Side-chain changes in a nanobody modelled against a HicA family toxin

A tryptophan on a strand of the target offered a broad aromatic surface to the binder, in a site that also included a tyrosine, two histidines and a methionine from a helix. The target was a bacterial HicA family toxin of a type II toxin-antitoxin system, and the binder was a 113-residue nanobody (VHH). All structures and binding outcomes were computed predictions, not measurements.

Target sequence: MGRRRIWKPRQVIRALRRLGFTQDRKRGKGDHIWFYKQVICLGSEKHTITTMIDPGVDDIPHSTMGYILDALALDDERFYKAYKGKYTEEMYEEYLLTVPKKRLLPPAMRR

Starting binder sequence: QVQLQESGGGLVQAGGSLRLSCAASGNIDSIIETGWYRQAPGKEREFVAAIFIGGDTYYADSVKGRFTISRDNAKNTVYLQMNSLKPEDTAVYYCASNLGYYWGQGTQVTVSS

Modelled complex:
């Protein structure tokens, strides 16, 4: 568990938007923001990646950040580059073509 | 807030069919995914099927080919068509949205031999 980057909600939101995620903000619901992206993964399979954040926290807990990154099939370094604009939506989409759909499923949906 | 109400459960003989419905109300524009889970007595809740906003569907291996999930956007309702039912399908079936962020009350499905 060495030291890890601390993420703020605004940084995560920016990274997700730069990766081409749609933010669900209709009717300002509750204290959670949901994001989704329709993607093509390995074998030309279609999939919808979904994640959420609580924008009301000061710092996103490391465990929560781990779940977000796992859902995206990304590591902290690439996600930070996305936040900085150095890892683009096109790069992410190209990477996802190599990722099996099973890897992108929520754990409950995996066999 | 989203409210989910299941219906369509009941008693059916093995080999029979049932169609479950999950009607959504409240802030339904926030729904990205709706799925079905089931829990048999003494067992952990397990995933059954899900449908995402883009229309992509997913099934547990145990129900593939027998169950079909679908959505009627005009009625804000998600359906689970269950064919070729087996006694091991007996469970309380729960509708859930956004990967389990919202849950319904559940509906009992009992498949007799």
């Amino acid at each position: 568990m060495g030291r890890r980057r601390i993420w703020k909600p605004r940084q995560v939101i920016r990274a997700l938007r730069r990766l081409g995620f749609t933010q669900d903000r209709k009717r300002g619901k509750g204290d959670h923001i949901w994001f989704y992206k329709q993607v093509i993964c390995l074998g030309s399979e279609k999939h919808t990646i979904t994640t959420m954040i609580d924008p009301g926290v000061d710092d996103i807990p490391h465990s929560t950040m781990g779940y977000i990154l796992d859902a995206l099939a990304l590591d902290d370094e690439r996600f930070y580059k996305a936040y900085k604009g150095k890892y683009t939506e096109e790069m992410y989409e190209e990477y996802l073509l190599t990722v099996p759909k099973k890897r992108l499923l929520p754990p409950a949906m995996r066999r | 807030q989203v409210q989910l109400q299941e219906s369509g459960g009941g008693l059916v003989q093995a080999g029979g069919s049932l169609r479950l419905s999950c009607a959504a109300s409240g802030n339904i524009d926030s729904i990205i995914e709706t799925g079905w889970y089931r829990q048999a007595p003494g067992k952990e809740r397990e995933f059954v099927a899900a449908i995402f906003i883009g229309g992509d569907t997913y099934y547990a291996d145990s129900v593939k080919g027998r169950f079909t999930i679908s959505r009627d956007n005009a009625k804000n309702t998600v359906y689970l068509q269950m064919n070729s039912l087996k006694p091991e399908d007996t469970a309380v079936y729960y509708c859930a949205s956004n990967l389990g962020y919202y849950w319904g009350q559940g509906t009992q499905v009992t498949v007799s031999s």

Residues were numbered sequentially along each chain, without an antibody numbering scheme. In the starting model, binder Ile32 in CDR1 lay against target Trp34, Tyr36 and Thr50, while binder Asn98 and Tyr101 in CDR3 also met that tryptophan. Binder Glu33, Phe47, Ala50 and Phe52 gathered around target Met109, and binder Asp56 in CDR2 hydrogen-bonded to target Thr48. Each trial changed the best binder so far, called the parent sequence, and was compared with it.

In trial 1, changing tyrosine 101 to isoleucine seemed to hurt predicted binding greatly. The tyrosine had hydrogen-bonded to target His32 and rested against target His32, Trp34 and Met52. The variant could not be placed reliably, suggesting that a short, branched side chain could not replace a flat ring among these residues.

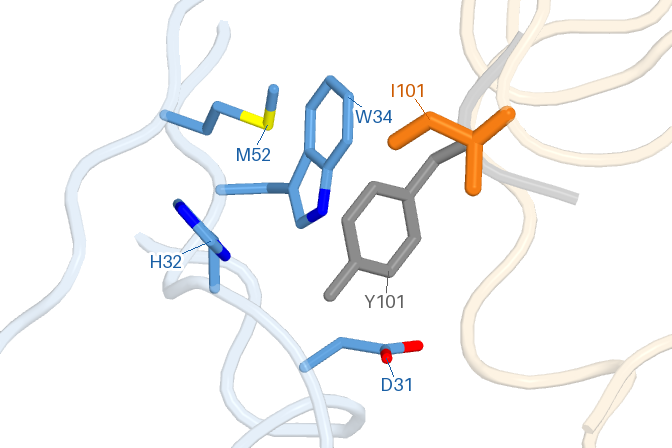
Binder tyrosine 101 to isoleucine, with the old side chain in gray, the new one in orange, and target Asp31, His32, Trp34 and Met52 in blue. The close-ups each come from a single predicted structure, whose polar contacts are dashed; the discussion ignores those that don't recur across predictions.

For trial 2, isoleucine 53 to tyrosine in CDR2, predicted binding was sharply down. The isoleucine had made a nonpolar contact with target Tyr36. Although two tyrosines can stack, no dependable complex emerged, so the position may have required the particular shape of isoleucine.

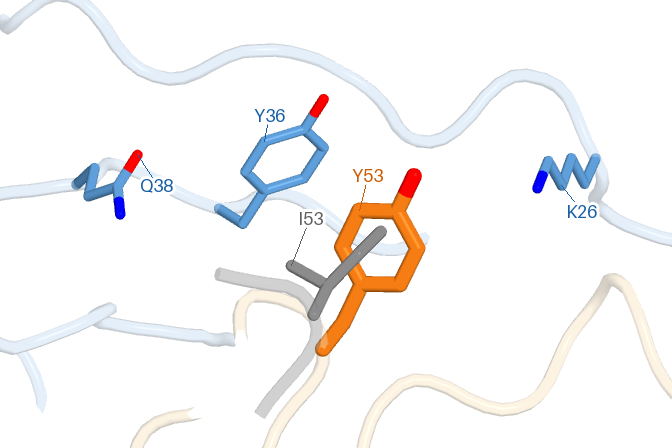
Binder isoleucine 53 to tyrosine, with target Lys26, Tyr36 and Gln38.

When the binder took on isoleucine 31 to leucine in trial 3, the result was essentially no change in predicted binding. Neither side chain kept a steady contact with the target, which probably explained why this CDR1 position accepted the exchange.

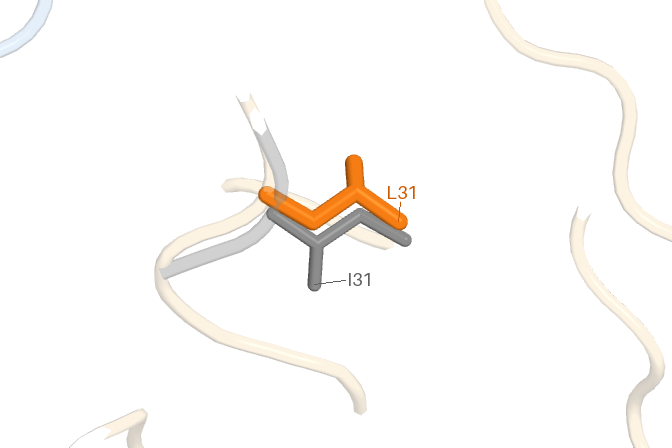
Binder isoleucine 31 to leucine, with no target residue near enough to be drawn.

Trial 4 combined aspartate 29 to serine, leucine 99 to methionine and tyrosine 101 to phenylalanine, and as far as predicted binding went, the set was neutral. Binder Asp29 had leaned on target Lys26, whereas serine only grazed target Asp24 and Lys26. Binder Met99 kept the contact with target Thr50 and exchanged target Pro106 for Trp34, while binder Phe52 also reached target Thr50. Binder Phe101 stayed against target His32 and Trp34 but lost the hydrogen bond and the contact with target Met52. The ring thus appeared more important than its hydroxyl, although the other changes could have compensated. None was kept.

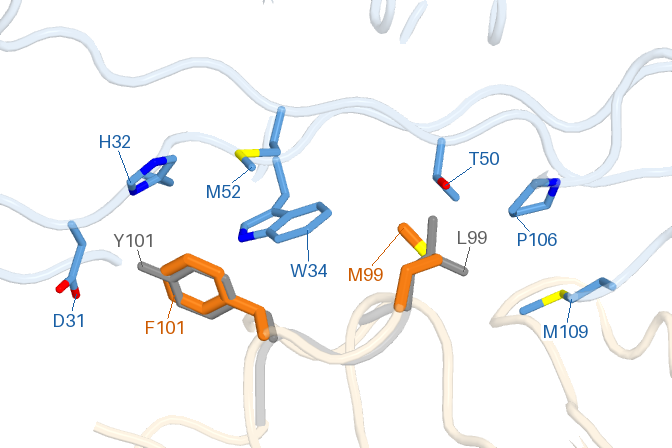
Binder tyrosine 101 to phenylalanine and leucine 99 to methionine, with target residues including His32, Trp34, Thr50 and Pro106.

With serine 30 to threonine in trial 5, the modelled interface was likely about equal to that of the parent sequence. The CDR1 serine had only brushed target Asp24. Threonine brushed target Arg25 and Trp34 as well, apparently too lightly for its extra methyl group to matter.

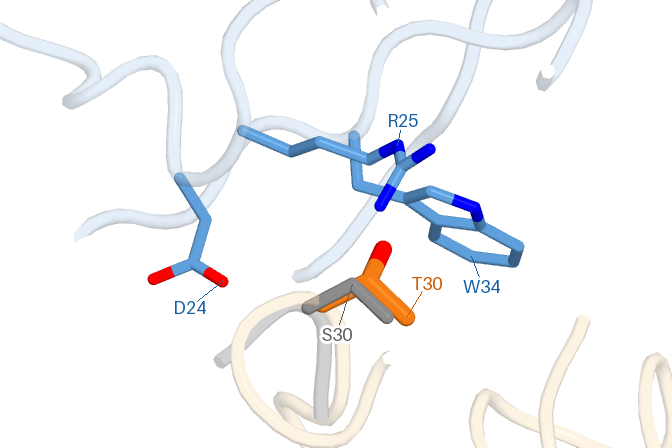
Binder serine 30 to threonine, with target Asp24, Arg25 and Trp34.

The isoleucine 53 to tryptophan mutant of trial 6 looked like a large step backward in the prediction. A bulky double ring replaced the compact side chain beside target Tyr36, and the binder no longer settled into a credible position, again suggesting a mismatch of shape.

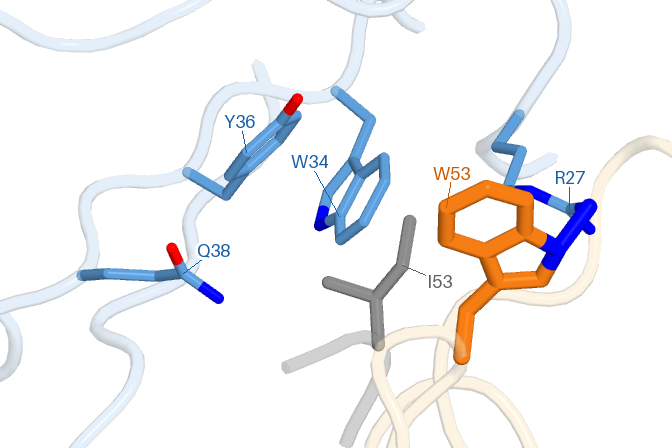
Binder isoleucine 53 to tryptophan, with target Arg27, Trp34, Tyr36 and Gln38.

In trial 7, changing serine 30 to leucine, alanine 50 to valine and asparagine 98 to tyrosine seemed to hurt predicted binding severely. The original residues had lain by target Asp24, Met109 and Trp34, respectively, the serine only loosely. All three replacements were larger, so crowding was plausible, but the model was too uncertain to show it and no single change could be blamed.

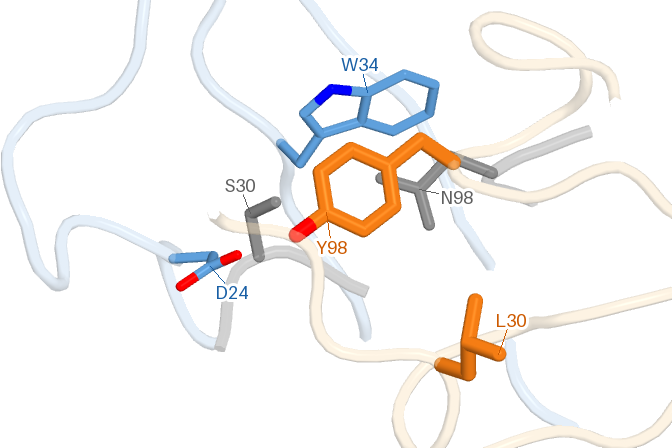
Binder asparagine 98 to tyrosine and serine 30 to leucine, overlaid on the parent pose, with target Asp24 and Trp34.

The call for trial 8, phenylalanine 52 to leucine in CDR2, was that predicted binding fell steeply. The ring had spanned target Thr48 on a strand and Met109 on a helix. Leucine gave no reliable complex, suggesting that a smaller, nonplanar hydrophobic group could not bridge the two.

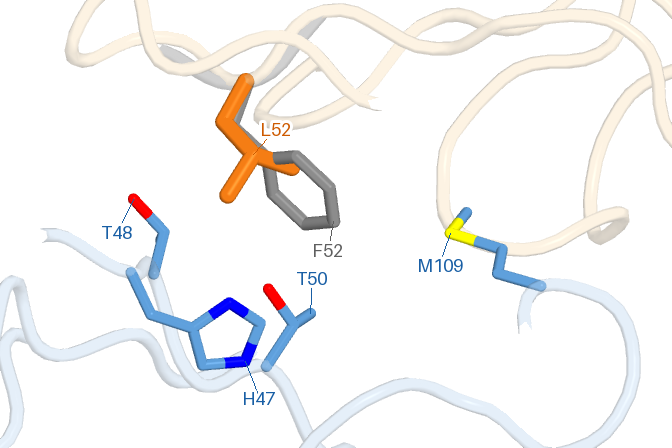
Binder phenylalanine 52 to leucine, overlaid on the parent pose, with target His47, Thr48, Thr50 and Met109.

Changing isoleucine 53 to phenylalanine in trial 9 resulted in a large loss of predicted binding. No trustworthy arrangement replaced the old contact with target Tyr36. Because phenylalanine lacks the polar groups of tyrosine and tryptophan, polarity was an unlikely common cause of the losses here.

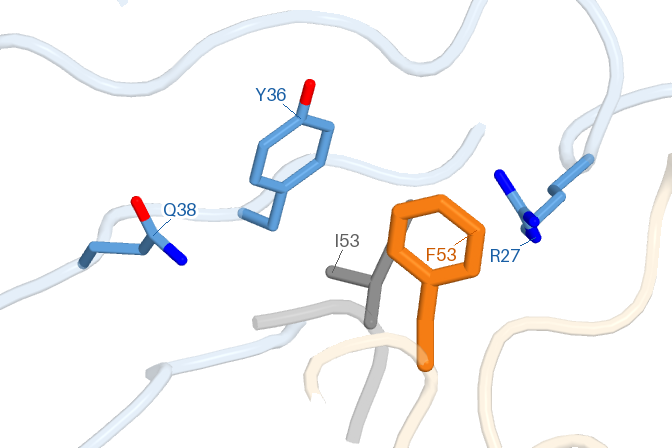
Binder isoleucine 53 to phenylalanine, with target Arg27, Tyr36 and Gln38.

In trial 10, phenylalanine 52 to tyrosine, asparagine 98 to serine and leucine 99 to tyrosine were together strongly detrimental to predicted binding. The phenylalanine had contacted target Thr48 and Met109, the asparagine target Trp34, and the leucine target Thr50 and Pro106. With all three altered and the binder's placement uncertain, the cause could not be isolated.

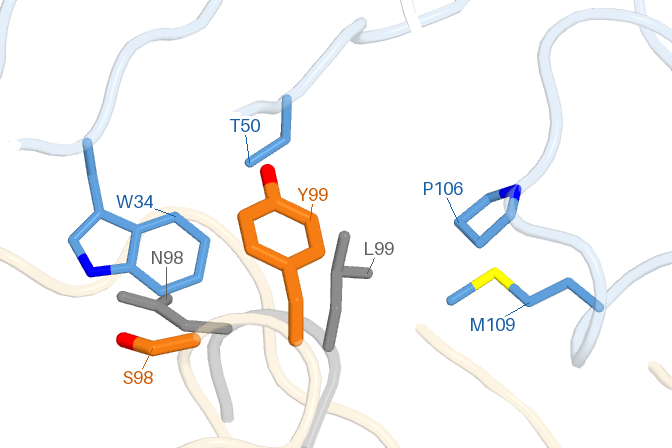
Binder leucine 99 to tyrosine and asparagine 98 to serine, overlaid on the parent pose, with target Trp34, Thr50, Pro106 and Met109.

With asparagine 27 to leucine in trial 11, the modelled interface was likely better than that of the parent sequence. The CDR1 asparagine had skimmed target Lys26, Arg27 and Lys29, and the leucine made no steady contact at all. Elsewhere, binder Asp29, Ser30 and Tyr58 gained contacts with target Arg25, Lys26 and Met109, respectively. The benefit therefore seemed indirect, perhaps arising from a shift of the loop. This variant became the parent sequence.

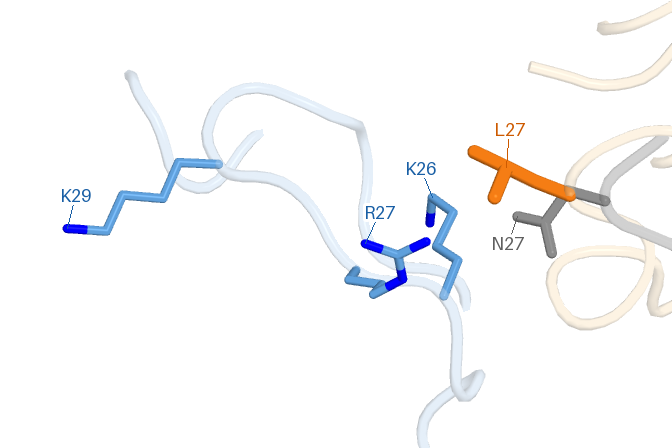
Binder asparagine 27 to leucine, with target Lys26, Arg27 and Lys29.

Trial 12 repeated isoleucine 53 to tyrosine in the new parent sequence, and the mutant looked like a major setback for predicted binding. The isoleucine had still rested on target Tyr36, and tyrosine again left the complex unresolved. The CDR1 change had apparently not relaxed this constraint.

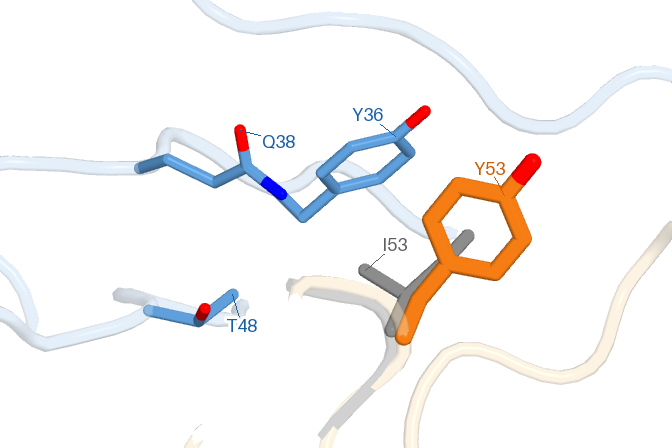
Binder isoleucine 53 to tyrosine, overlaid on the parent pose, with target Tyr36, Gln38 and Thr48.

In trial 13, changing alanine 50 to phenylalanine in CDR2 seemed to hurt predicted binding badly. The alanine's methyl group had touched target Met109, which other binder side chains already surrounded. No convincing fit was found, probably because there was no room for another ring.

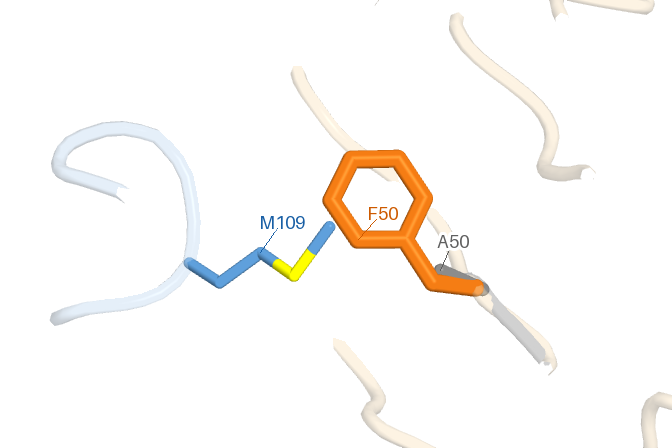
Binder alanine 50 to phenylalanine, overlaid on the parent pose, with target Met109.

For trial 14, which combined isoleucine 32 to leucine, isoleucine 53 to tryptophan and tyrosine 101 to methionine, predicted binding was far down. The original residues had together covered target His32, Trp34, Tyr36 and Thr50, and the variant had no well-defined placement. The tryptophan change had been damaging alone in trial 6, so little could be concluded about the other two.

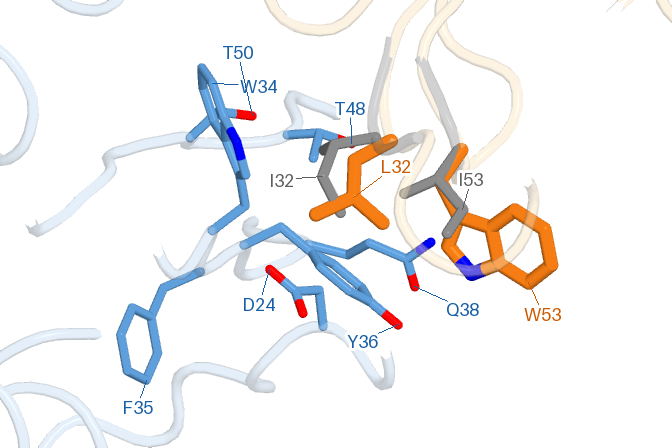
Binder isoleucine 32 to leucine and isoleucine 53 to tryptophan, overlaid on the parent pose, with target residues including Trp34, Tyr36 and Thr50.

When the binder took on tyrosine 58 to glutamine in trial 15, the result was an improvement in predicted binding. The CDR2 tyrosine had hydrogen-bonded to target His47 and lain against target Lys101, Leu105 and Met109. Glutamine kept the leucine contact and hydrogen-bonded to the lysine instead, suggesting that a slimmer, flexible amide suited this partly polar patch. Binder Phe47, Phe52 and Asp56 gained packing against target Ala108, His47 and Thr48, respectively, while the CDR1 contacts gained in trial 11 disappeared. The change was carried forward.

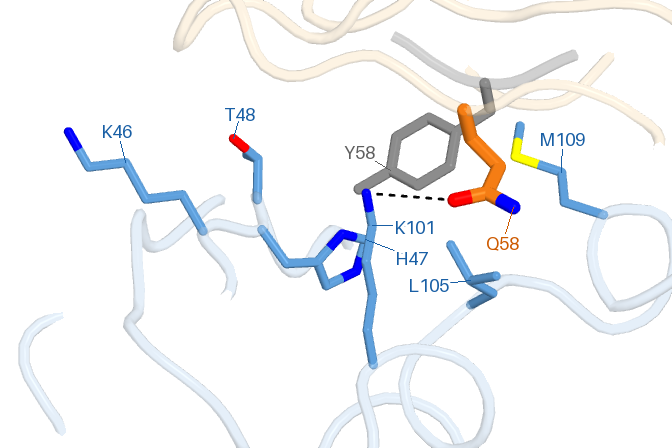
Binder tyrosine 58 to glutamine, with target residues including His47, Lys101, Leu105 and Met109.

As far as predicted binding went, isoleucine 53 to leucine in trial 16 was highly detrimental. Even this isomer gave no reliable complex in place of the one in which isoleucine met target Tyr36. Size alone therefore could not explain the position, and isoleucine's branching next to the backbone probably mattered for packing or loop shape.

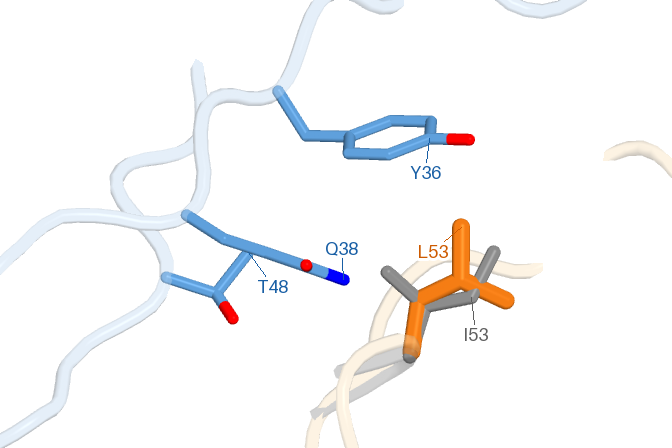
Binder isoleucine 53 to leucine, overlaid on the parent pose, with target Tyr36, Gln38 and Thr48.

In trial 17, changing asparagine 98 to aspartate in CDR3 seemed to do almost nothing to predicted binding. Aspartate kept the contact with target Trp34 and added a salt bridge to target Lys29. Binder Tyr101 and Tyr102 also gained hydrogen bonds to the backbone of target Lys29 and Gly28, respectively. The cost of stripping water from these polar groups may have offset the gains, and the change was not kept.

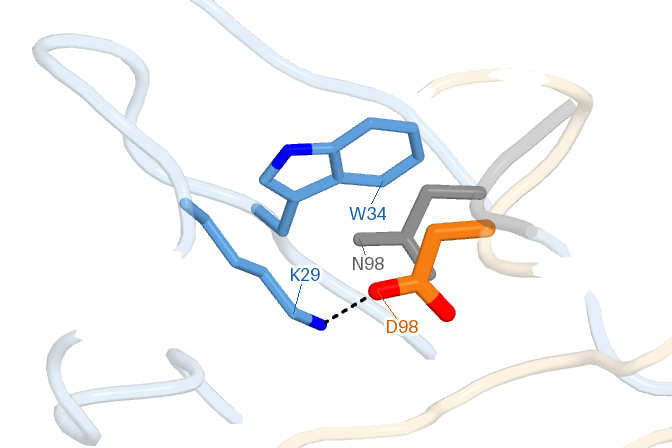
Binder asparagine 98 to aspartate, with target Lys29 and Trp34.

With isoleucine 28 to threonine, aspartate 56 to glutamate and tyrosine 101 to phenylalanine in trial 18, the modelled interface was likely better than that of the parent sequence. Binder Ile28 had made no steady contact, whereas Thr28 touched target Gly28 and formed backbone-to-backbone hydrogen bonds with target Arg27 and Gly28. Binder Glu56 retained the hydrogen bonds to target Thr48, though not the packing against it. Binder Phe101 lost the hydrogen bond to target His32 but lay against target His32, Trp34 and Met52.

Binder Ser30 also gained hydrogen bonds to target Asp24, although binder Asp29 came close to that like charge. The hydrogen bonds from binder Gln58 and Asp61 to target Lys101 and Arg111 were lost, as was the contact of binder Phe52 with target Thr50. Closer pairing of CDR1 with the target loop may have outweighed these costs, but no change could be credited alone. All three were kept.

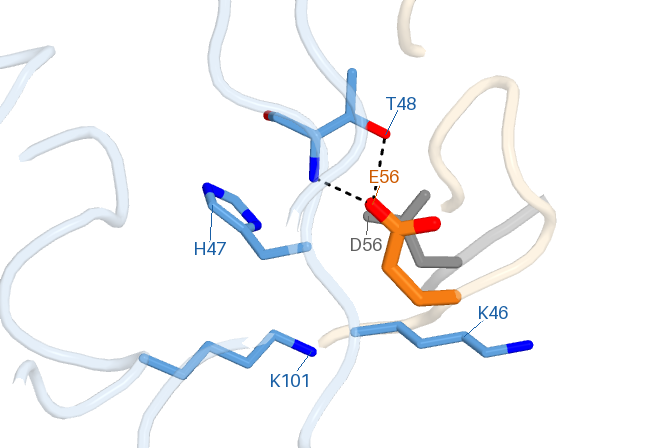
Binder aspartate 56 to glutamate, with target Lys46, His47, Thr48 and Lys101.

The trial 18 variant was the best design overall. It differed from the start by Leu27, Thr28, Glu56, Gln58 and Phe101, had a confidently modelled interface, and was predicted to bind far better than the starting binder.

Final binder sequence: QVQLQESGGGLVQAGGSLRLSCAASGLTDSIIETGWYRQAPGKEREFVAAIFIGGETQYADSVKGRFTISRDNAKNTVYLQMNSLKPEDTAVYYCASNLGFYWGQGTQVTVSS

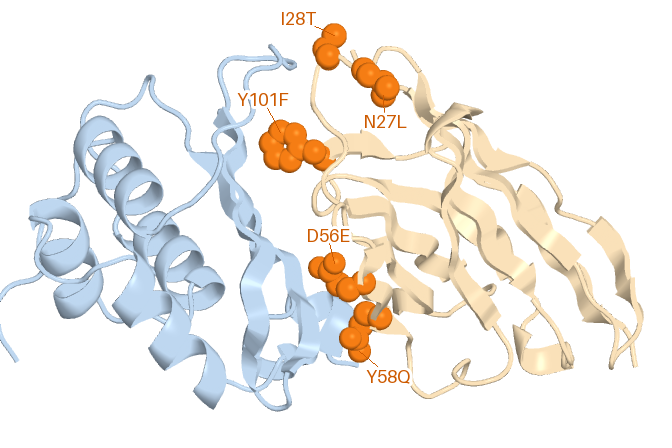
The whole final complex, with the target in pale blue, the binder in pale orange, and side chains that differ from the start as orange spheres.

Overall, the predictions favored a closely fitted nonpolar core. On the binder, this meant an aromatic ring at position 101 against target His32 and Trp34, isoleucine at 53 against target Tyr36, and phenylalanine at 52 with a small residue at 50 around target Met109. Binder Ile32, Phe47, Asn98 and Leu99 added packing, and an acidic residue at 56 hydrogen-bonded to target Thr48, although the needs of these positions were less well defined. Predicted gains came with leucine at binder position 27, glutamine at 58, and the combination of Thr28, Glu56 and Phe101, whereas an added salt bridge at 98 brought no clear benefit. The predictions argued against aromatic residues or leucine at binder position 53, a bulky ring at 50, and aliphatic replacements for the rings at 52 and 101.